# Designing a minibinder for an ArsR/SmtB family transcription factor

The target is an ArsR/SmtB family transcription factor from Halobacteria, or possibly one domain of it.

Target sequence: MAQTHPPQRPDKTRAGPEETIQATELVALLDDEHAREIITAISEEAKAAREIVTECNSSRPTVYRRLNRLQEAGLVTTAMRYDSDGHHCKTFRLRYDSASIRLGADGLCCTVEASDS

Starting binder: PKLKVTLLAENGDTITIDPGQLEITLPDGTVITKEKNIQRVLRAFLKADEEGSPELEVEDLEQ

Backbone model:
């Protein structure tokens, strides 16, 4: 499991685990039709997981697993949405407007861009 | 905000992906919409990365 922390111990180099997005994982997620359905579902606005499940042809557990992978990859972030019953529900949204993946001599590199405003 | 993903090869080739309706546009202008062909392109990127090659080779695609 990729984690962020000061590199105080010998570790293997991973492409971008402390970066914003791991390029290899992003490509693998784009290859995954369930992940693509989720990205489509939240491309216009943030949505709760139950709303995303309604819009996908994927099972609830599959949607949750892919949301977690998208979040761990840095592509999706969460916020709490307050409902009128006093309950909070977690919503998921795309963190960036664009991502560029470059194939170079050292492998895949990912750069991300968010809207300035 | 709509996510736009651009895949770039070091040799100047670019691949543009629209995640809302996944289409890949190759450097020669060919638009790929068939799921199997899309997977082939994405897997070619992963293979090139795994092999350390800066070259992106896309095999013959089905129509």
């Amino acid at each position: 499991m990729a984690q962020t922390h000061p590199p105080q111990r010998p570790d293997k180099t991973r492409a971008g685990p402390e970066e914003t997005i791991q390029a290899t994982e992003l490509v693998a997620l784009l290859d995954d039709e369930h992940a693509r359905e989720i990205i489509t579902a939240i491309s216009e606005e943030a949505k709760a997981a139950r709303e995303i499940v309604t819009e996908c042809n994927s099972s609830r557990p599959t949607v949750y697993r892919r949301l977690n992978r998208l979040q761990e990859a840095g592509l999706v972030t969460t916020a709490m949405r307050y409902d009128s019953d006093g309950h909070h529900c977690k919503t998921f949204r795309l963190r960036y407007d664009s991502a560029s993946i470059r194939l170079g001599a050292d492998g895949l590199c990912c750069t991300v861009e968010a809207s300035d405003s | 905000p709509k996510l736009k993903v651009t895949l770039l090869a070091e040799n100047g080739d670019t691949i543009t992906i629209d995640p809302g309706q996944l289409e890949i546009t190759l450097p020669d202008g060919t638009v790929i919409t068939k799921e199997k062909n899309i997977q082939r392109v994405l897997r070619a990127f992963l293979k090139a990365d795994e092999e350390g090659s800066p070259e992106l080779e896309v095999e013959d695609l089905e129509q």

All structures and outcomes here are computed rather than measured, and every judgement about binding rests on how a predicted interface scores.

## 1. L22F

Problem: The starting binder has no reliable placement on the target, so its contacts are unknown. What happens when L22F puts an aromatic ring on its third strand?

Solution: The variant scores about level with the start and is not kept. F22 rests against target R36, but this contact brings no evident benefit.

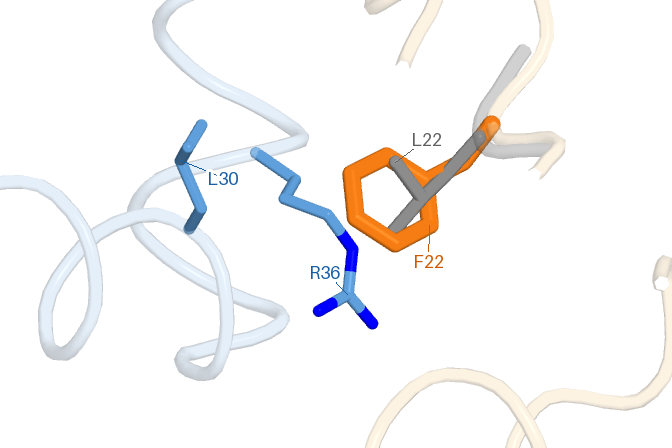
L22F is shown near target L30 and R36, with the old side chain gray, the new one orange and the target's residues blue. Only one of the repeated predictions is pictured each time, with dashes for its possible hydrogen bonds; the text goes by what most predictions agree on, which may be fewer bonds.

## 2. L8D

Problem: L8, on the binder's first strand, likewise has no established partner. How does L8D, which swaps a hydrophobic side chain for a short acid, compare with the start?

Solution: There is no real difference, and the edit is dropped. The binder's position remains uncertain, so nothing can be said about what D8 touches.

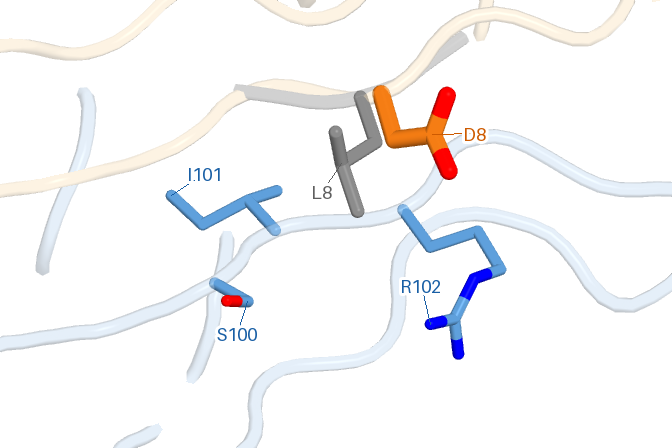
L8D is drawn with target S100, I101 and R102.

## 3. E55F

Problem: E55F replaces an acidic binder loop residue, whose contacts are unknown, with a large hydrophobic one. Does the score move?

Solution: It stays about where it was, and the start is retained. F55 only grazes target L103, probably burying too little surface to matter.

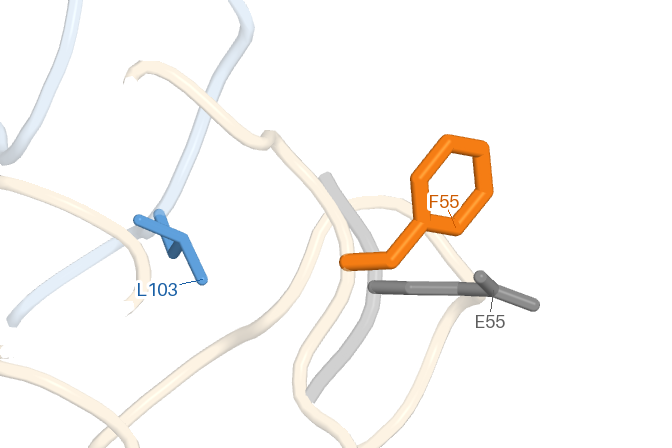
E55F appears beside target L103.

## 4. P1A

Problem: P1A removes the rigid proline ring from the binder's N-terminus, where no contact is yet established. What does the extra flexibility do?

Solution: The variant scores much like the start and is set aside. The binder is still not placed reliably, leaving no contacts to interpret.

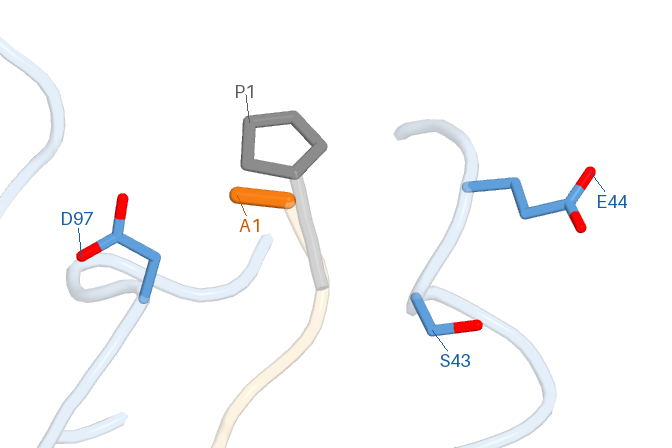
P1A is shown with target S43, E44 and D97.

## 5. L3Y

Problem: Binder L3 lies in the N-terminal loop, also without known partners. How does L3Y fare, with its larger ring and a hydroxyl able to form hydrogen bonds?

Solution: It scores neither above nor below the start to any real degree, and is not kept. The model offers no trustworthy position for Y3.

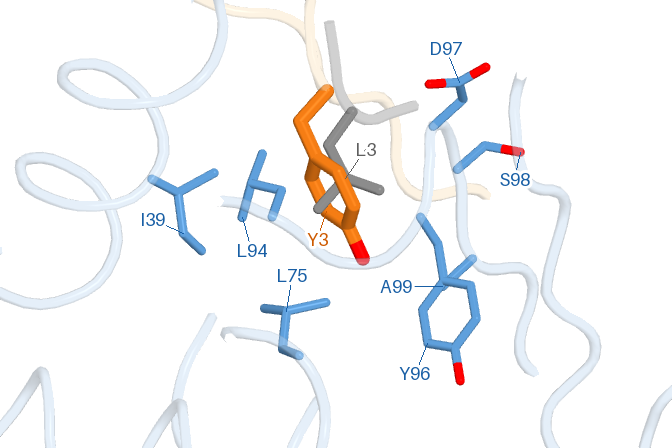
L3Y is drawn among target I39, L75, L94, Y96, D97, S98 and A99.

## 6. L7R

Problem: L7R puts a long, positively charged side chain on the binder's first strand, in place of a leucine with no defined contacts. What follows?

Solution: The score is essentially unchanged, so the start remains the best design so far. With the docking still unresolved, this tie says little about what position 7 prefers.

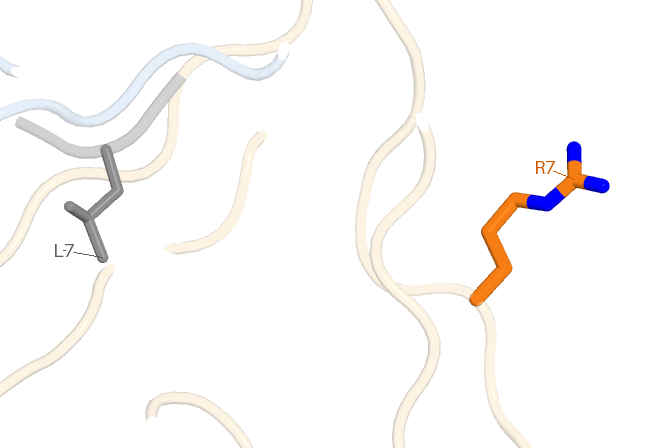
L7R is shown with the old binder laid onto the new pose and no target residue close enough to draw.

## 7. Q39D

Problem: Q39 sits on the binder's first helix, with no known partner. What is the effect of Q39D, which shortens the side chain and makes it negative?

Solution: The variant scores above the start and becomes the best design so far. The binder now has a defined placement, with D39 forming a salt bridge to target R36. That attraction may help settle the helix, apparently outweighing the like charge of nearby target D31.

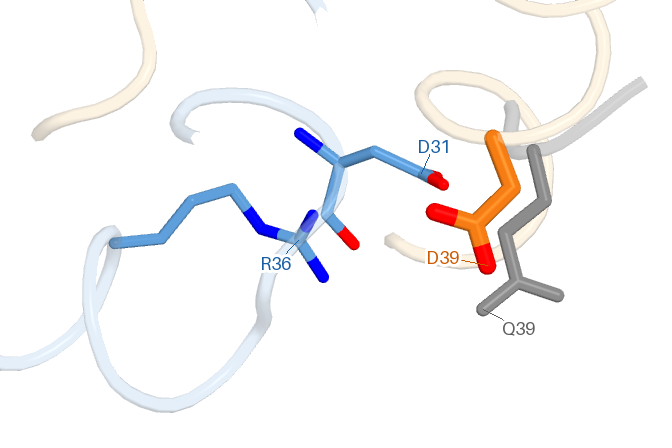
Q39D is drawn with target D31 and R36.

## 8. I38E

Problem: In the Q39D design, binder I38 lies on the same helix and leans against target R36. How does I38E, a second acid near that arginine, compare?

Solution: It scores far below the best design so far and is discarded. The model can no longer place the binder with confidence. Arginine has a hydrocarbon stem as well as a charged tip, so the isoleucine may supply nonpolar packing that glutamate cannot replace.

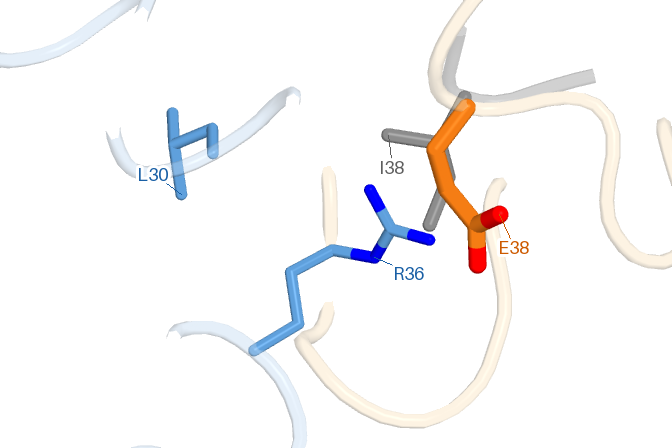
I38E appears with target L30 and R36.

## 9. L56E

Problem: Binder L56, in a loop, makes only glancing contact with target L103. What happens when L56E makes it acidic?

Solution: The score falls far below that of the Q39D design, which stays in place. The predicted docking becomes unreliable. So faint a contact does not explain the loss; the leucine may instead support the binder's own fold.

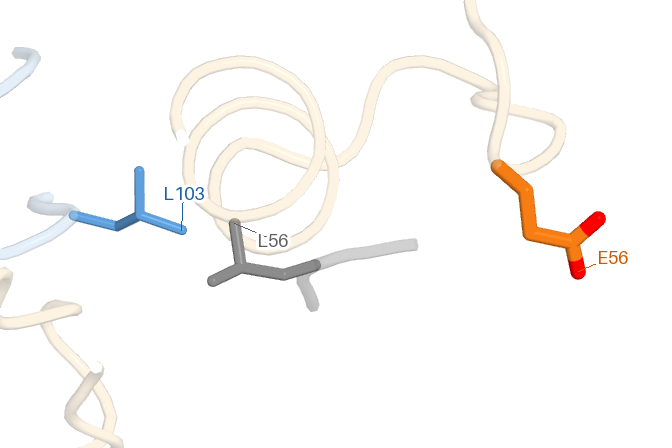
L56E is shown near target L103, with the variant laid onto the earlier design's pose.

## 10. A48Q

Problem: A48, on the binder's first helix, sits against target L103. How does the longer, polar side chain of A48Q fare there?

Solution: It scores about the same as the best design so far and is not adopted. Q48 still meets L103, and binder L46 gains contact with target L108. Meanwhile binder F45 leaves L108, binder L8 loses its backbone hydrogen bond to L103, and the salt bridge from binder D39 to target R36 disappears. The interface seems to rearrange without net gain.

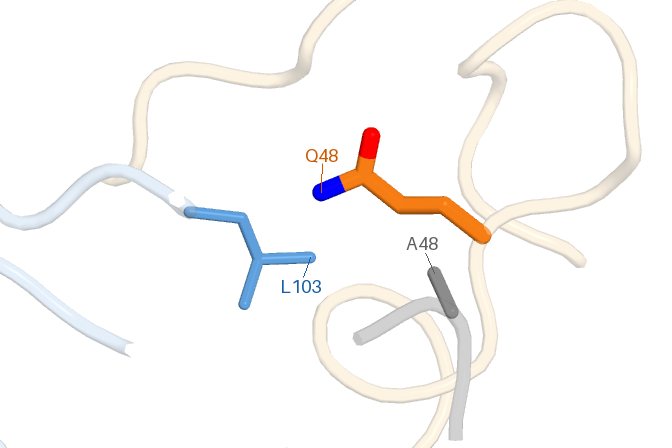
A48Q is drawn beside target L103, with the old binder laid onto the new pose.

## 11. F45L

Problem: From the binder's first helix, F45 reaches a hydrophobic patch formed by target I101, L103 and L108. How does F45L, smaller but still nonpolar, score in the Q39D design?

Solution: It scores below that design and is not kept. The binder's placement turns uncertain, suggesting that this version of the interface relies on the ring's broad coverage of the patch.

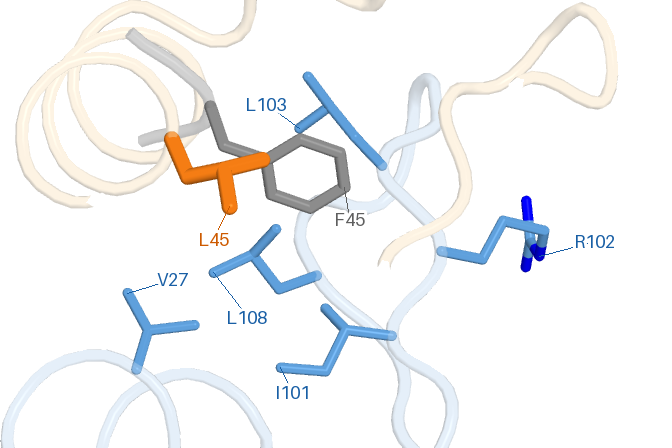
F45L is shown with target V27, I101, R102, L103 and L108.

## 12. F45Y

Problem: F45Y keeps the binder ring that contacts target I101, L103 and L108, and adds a hydroxyl. What does that addition do?

Solution: The variant scores below the best design so far, so phenylalanine stays. No dependable pose emerges. A plausible reason is that the hydroxyl adds length and polarity where the target offers mainly hydrocarbon.

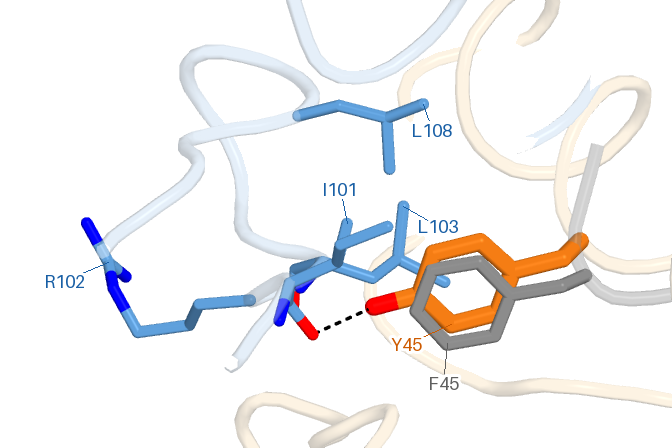
F45Y is drawn with target I101, R102, L103 and L108.

## 13. L22N

Problem: In the Q39D design, L22 on the binder's third strand just brushes target R36. What comes of L22N, which substitutes a small polar amide?

Solution: This variant scores far above the best design so far and takes its place, carrying Q39D/L22N. N22 forms a hydrogen bond to R36, while binder D39 loses its salt bridge to that residue. The amide probably suits the arginine's polar tip, offering a directed bond that neither leucine nor the phenylalanine of variant 1 can make.

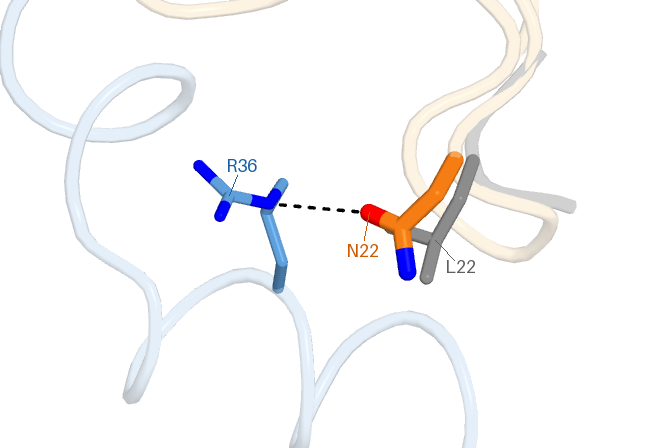
L22N appears beside target R36.

## 14. F45L

Problem: In the Q39D/L22N design, binder F45 still covers target I101, L103 and L108. How does F45L score in this background?

Solution: It scores above the best design so far and is carried forward, giving Q39D/L22N/F45L. L45 touches I101 and L108 but not L103, and binder E10 also loses contact with L103. These losses do not explain the gain. Since L22N is the only difference from variant 11, it may steady the pose enough for a smaller hydrophobic side chain to fit well.

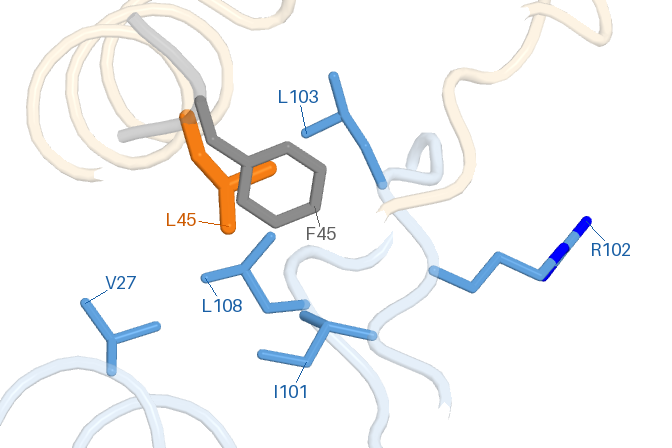
F45L is shown in the Q39D/L22N background with target V27, I101, R102, L103 and L108.

## 15. L46S

Problem: L46, on the binder's first helix, nestles against V27 on a target helix. What is the effect of L46S, which makes it small and polar?

Solution: The score drops below that of the best design so far, and leucine is retained. S46 hardly reaches V27, so the likely cost is lost hydrophobic packing between the helices.

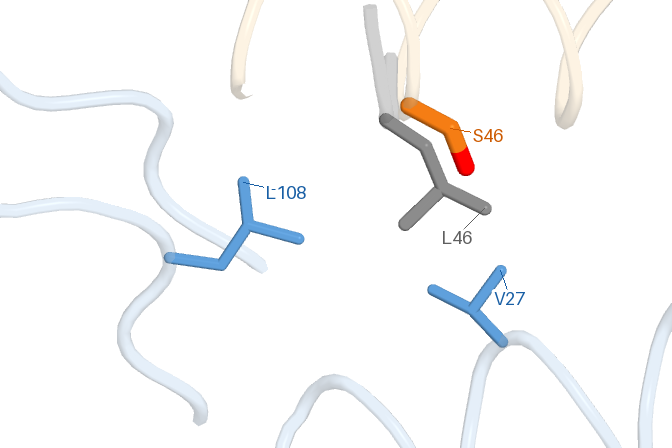
L46S is drawn with target V27 and L108.

## 16. K2P

Problem: K2, in the binder's N-terminal loop, forms a salt bridge with target E44. How does K2P fare, with a rigid ring in place of the charge?

Solution: The two designs score roughly alike, and the edit is not taken up. P2 lacks the salt bridge and only skims target S43 and D97. The charge pair seems to contribute little, perhaps because it is exposed to water.

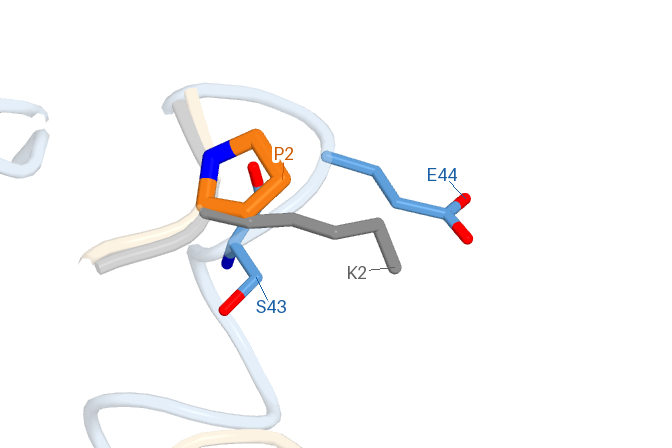
K2P is shown with target S43 and E44.

## 17. P19Y

Problem: Binder P19 sits in a loop against target L30, R36 and I39. What happens when P19Y puts a large aromatic side chain there?

Solution: The variant scores below the best design so far and is dropped. Y19 keeps only the I39 contact. Binder G20 loses its backbone hydrogen bond to target T40, and binder N22 its bond to R36. Binder E35 moves away from the like charge of target E33, but this evidently does not compensate. Proline probably holds the loop in a shape that positions its neighbours.

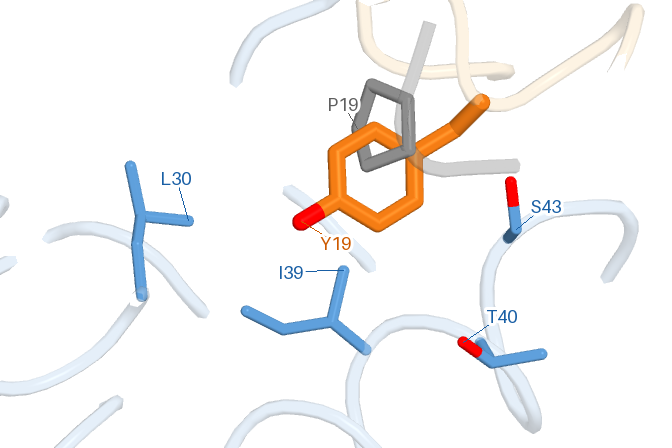
P19Y is drawn with target L30, I39, T40 and S43, with the old binder laid onto the new pose.

## 18. P19I

Problem: P19I offers a branched hydrophobic side chain at the same binder position, where proline meets target L30, R36 and I39. How does it compare?

Solution: It also scores below the best design so far and is not kept. I19 preserves those contacts, and its backbone hydrogen-bonds to target T40. Binder L3 gains contact with target I39, binder D39 regains its salt bridge to R36, and binder E35 again leaves target E33. Yet the G20 and N22 hydrogen bonds vanish, as with tyrosine, which suggests that loop geometry matters more than added contacts.

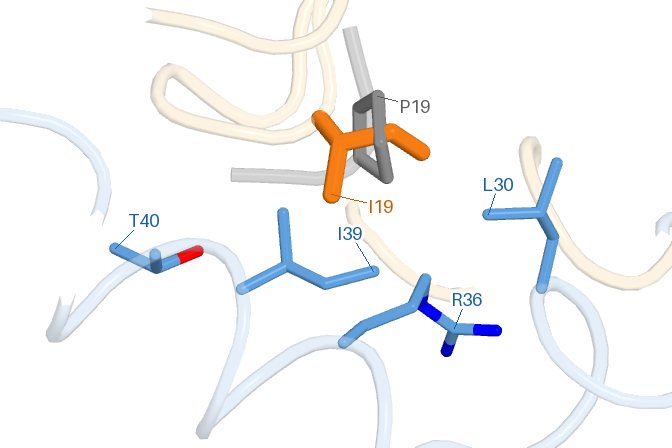
P19I appears with target L30, R36, I39 and T40.

## What this target wants from a binder

The best design overall carries Q39D/L22N/F45L. It scores far above the start and has a confidently predicted interface.

Final binder: PKLKVTLLAENGDTITIDPGQNEITLPDGTVITKEKNIDRVLRALLKADEEGSPELEVEDLEQ

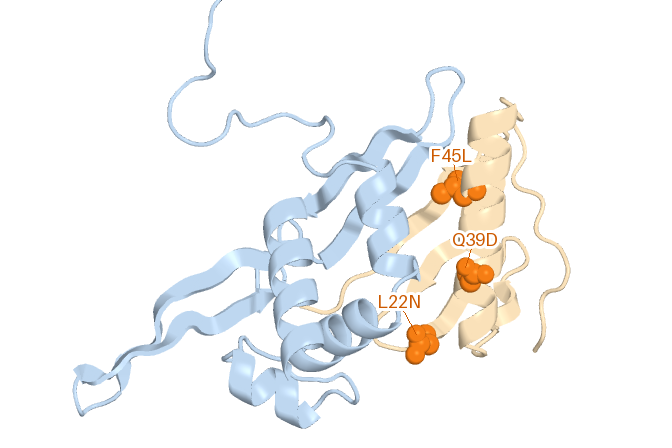
The whole final complex is shown with the target pale blue, the binder pale orange and the side chains that differ from the start as orange spheres.

The predictions favor a binder that pairs with the target's strand. The backbone of binder K4, T6 and L8 hydrogen-bonds along target D97, A99, I101 and L103, while the nonpolar side chains of binder V5 and L7 lie against I101. The edits on this strand came before any reliable pose, so its side-chain preferences remain largely untested.

Alongside it, the predictions favor a hydrophobic helix face. Binder L42 and L46 cover target V27, L45 meets target I101 and L108, and A48 meets target L103. Position 45 does best nonpolar, with leucine preferred over phenylalanine only once N22 is present. Tyrosine at 45 and serine at 46 are disfavored.

Around target R36, the predictions favor a hydrogen-bonding asparagine at binder position 22 and proline at 19, which appears to position both N22 and the G20 backbone bond to target T40. Aspartate at binder 39 helps when introduced, although in the final model it lies against target D31 and binder E35 supplies the salt bridge to R36.

The salt bridge from binder K2 appears dispensable. By contrast, the predictions argue against replacing binder P19 with tyrosine or isoleucine, and strongly against glutamate at binder I38 or L56, even where the original side chain has little contact with the target.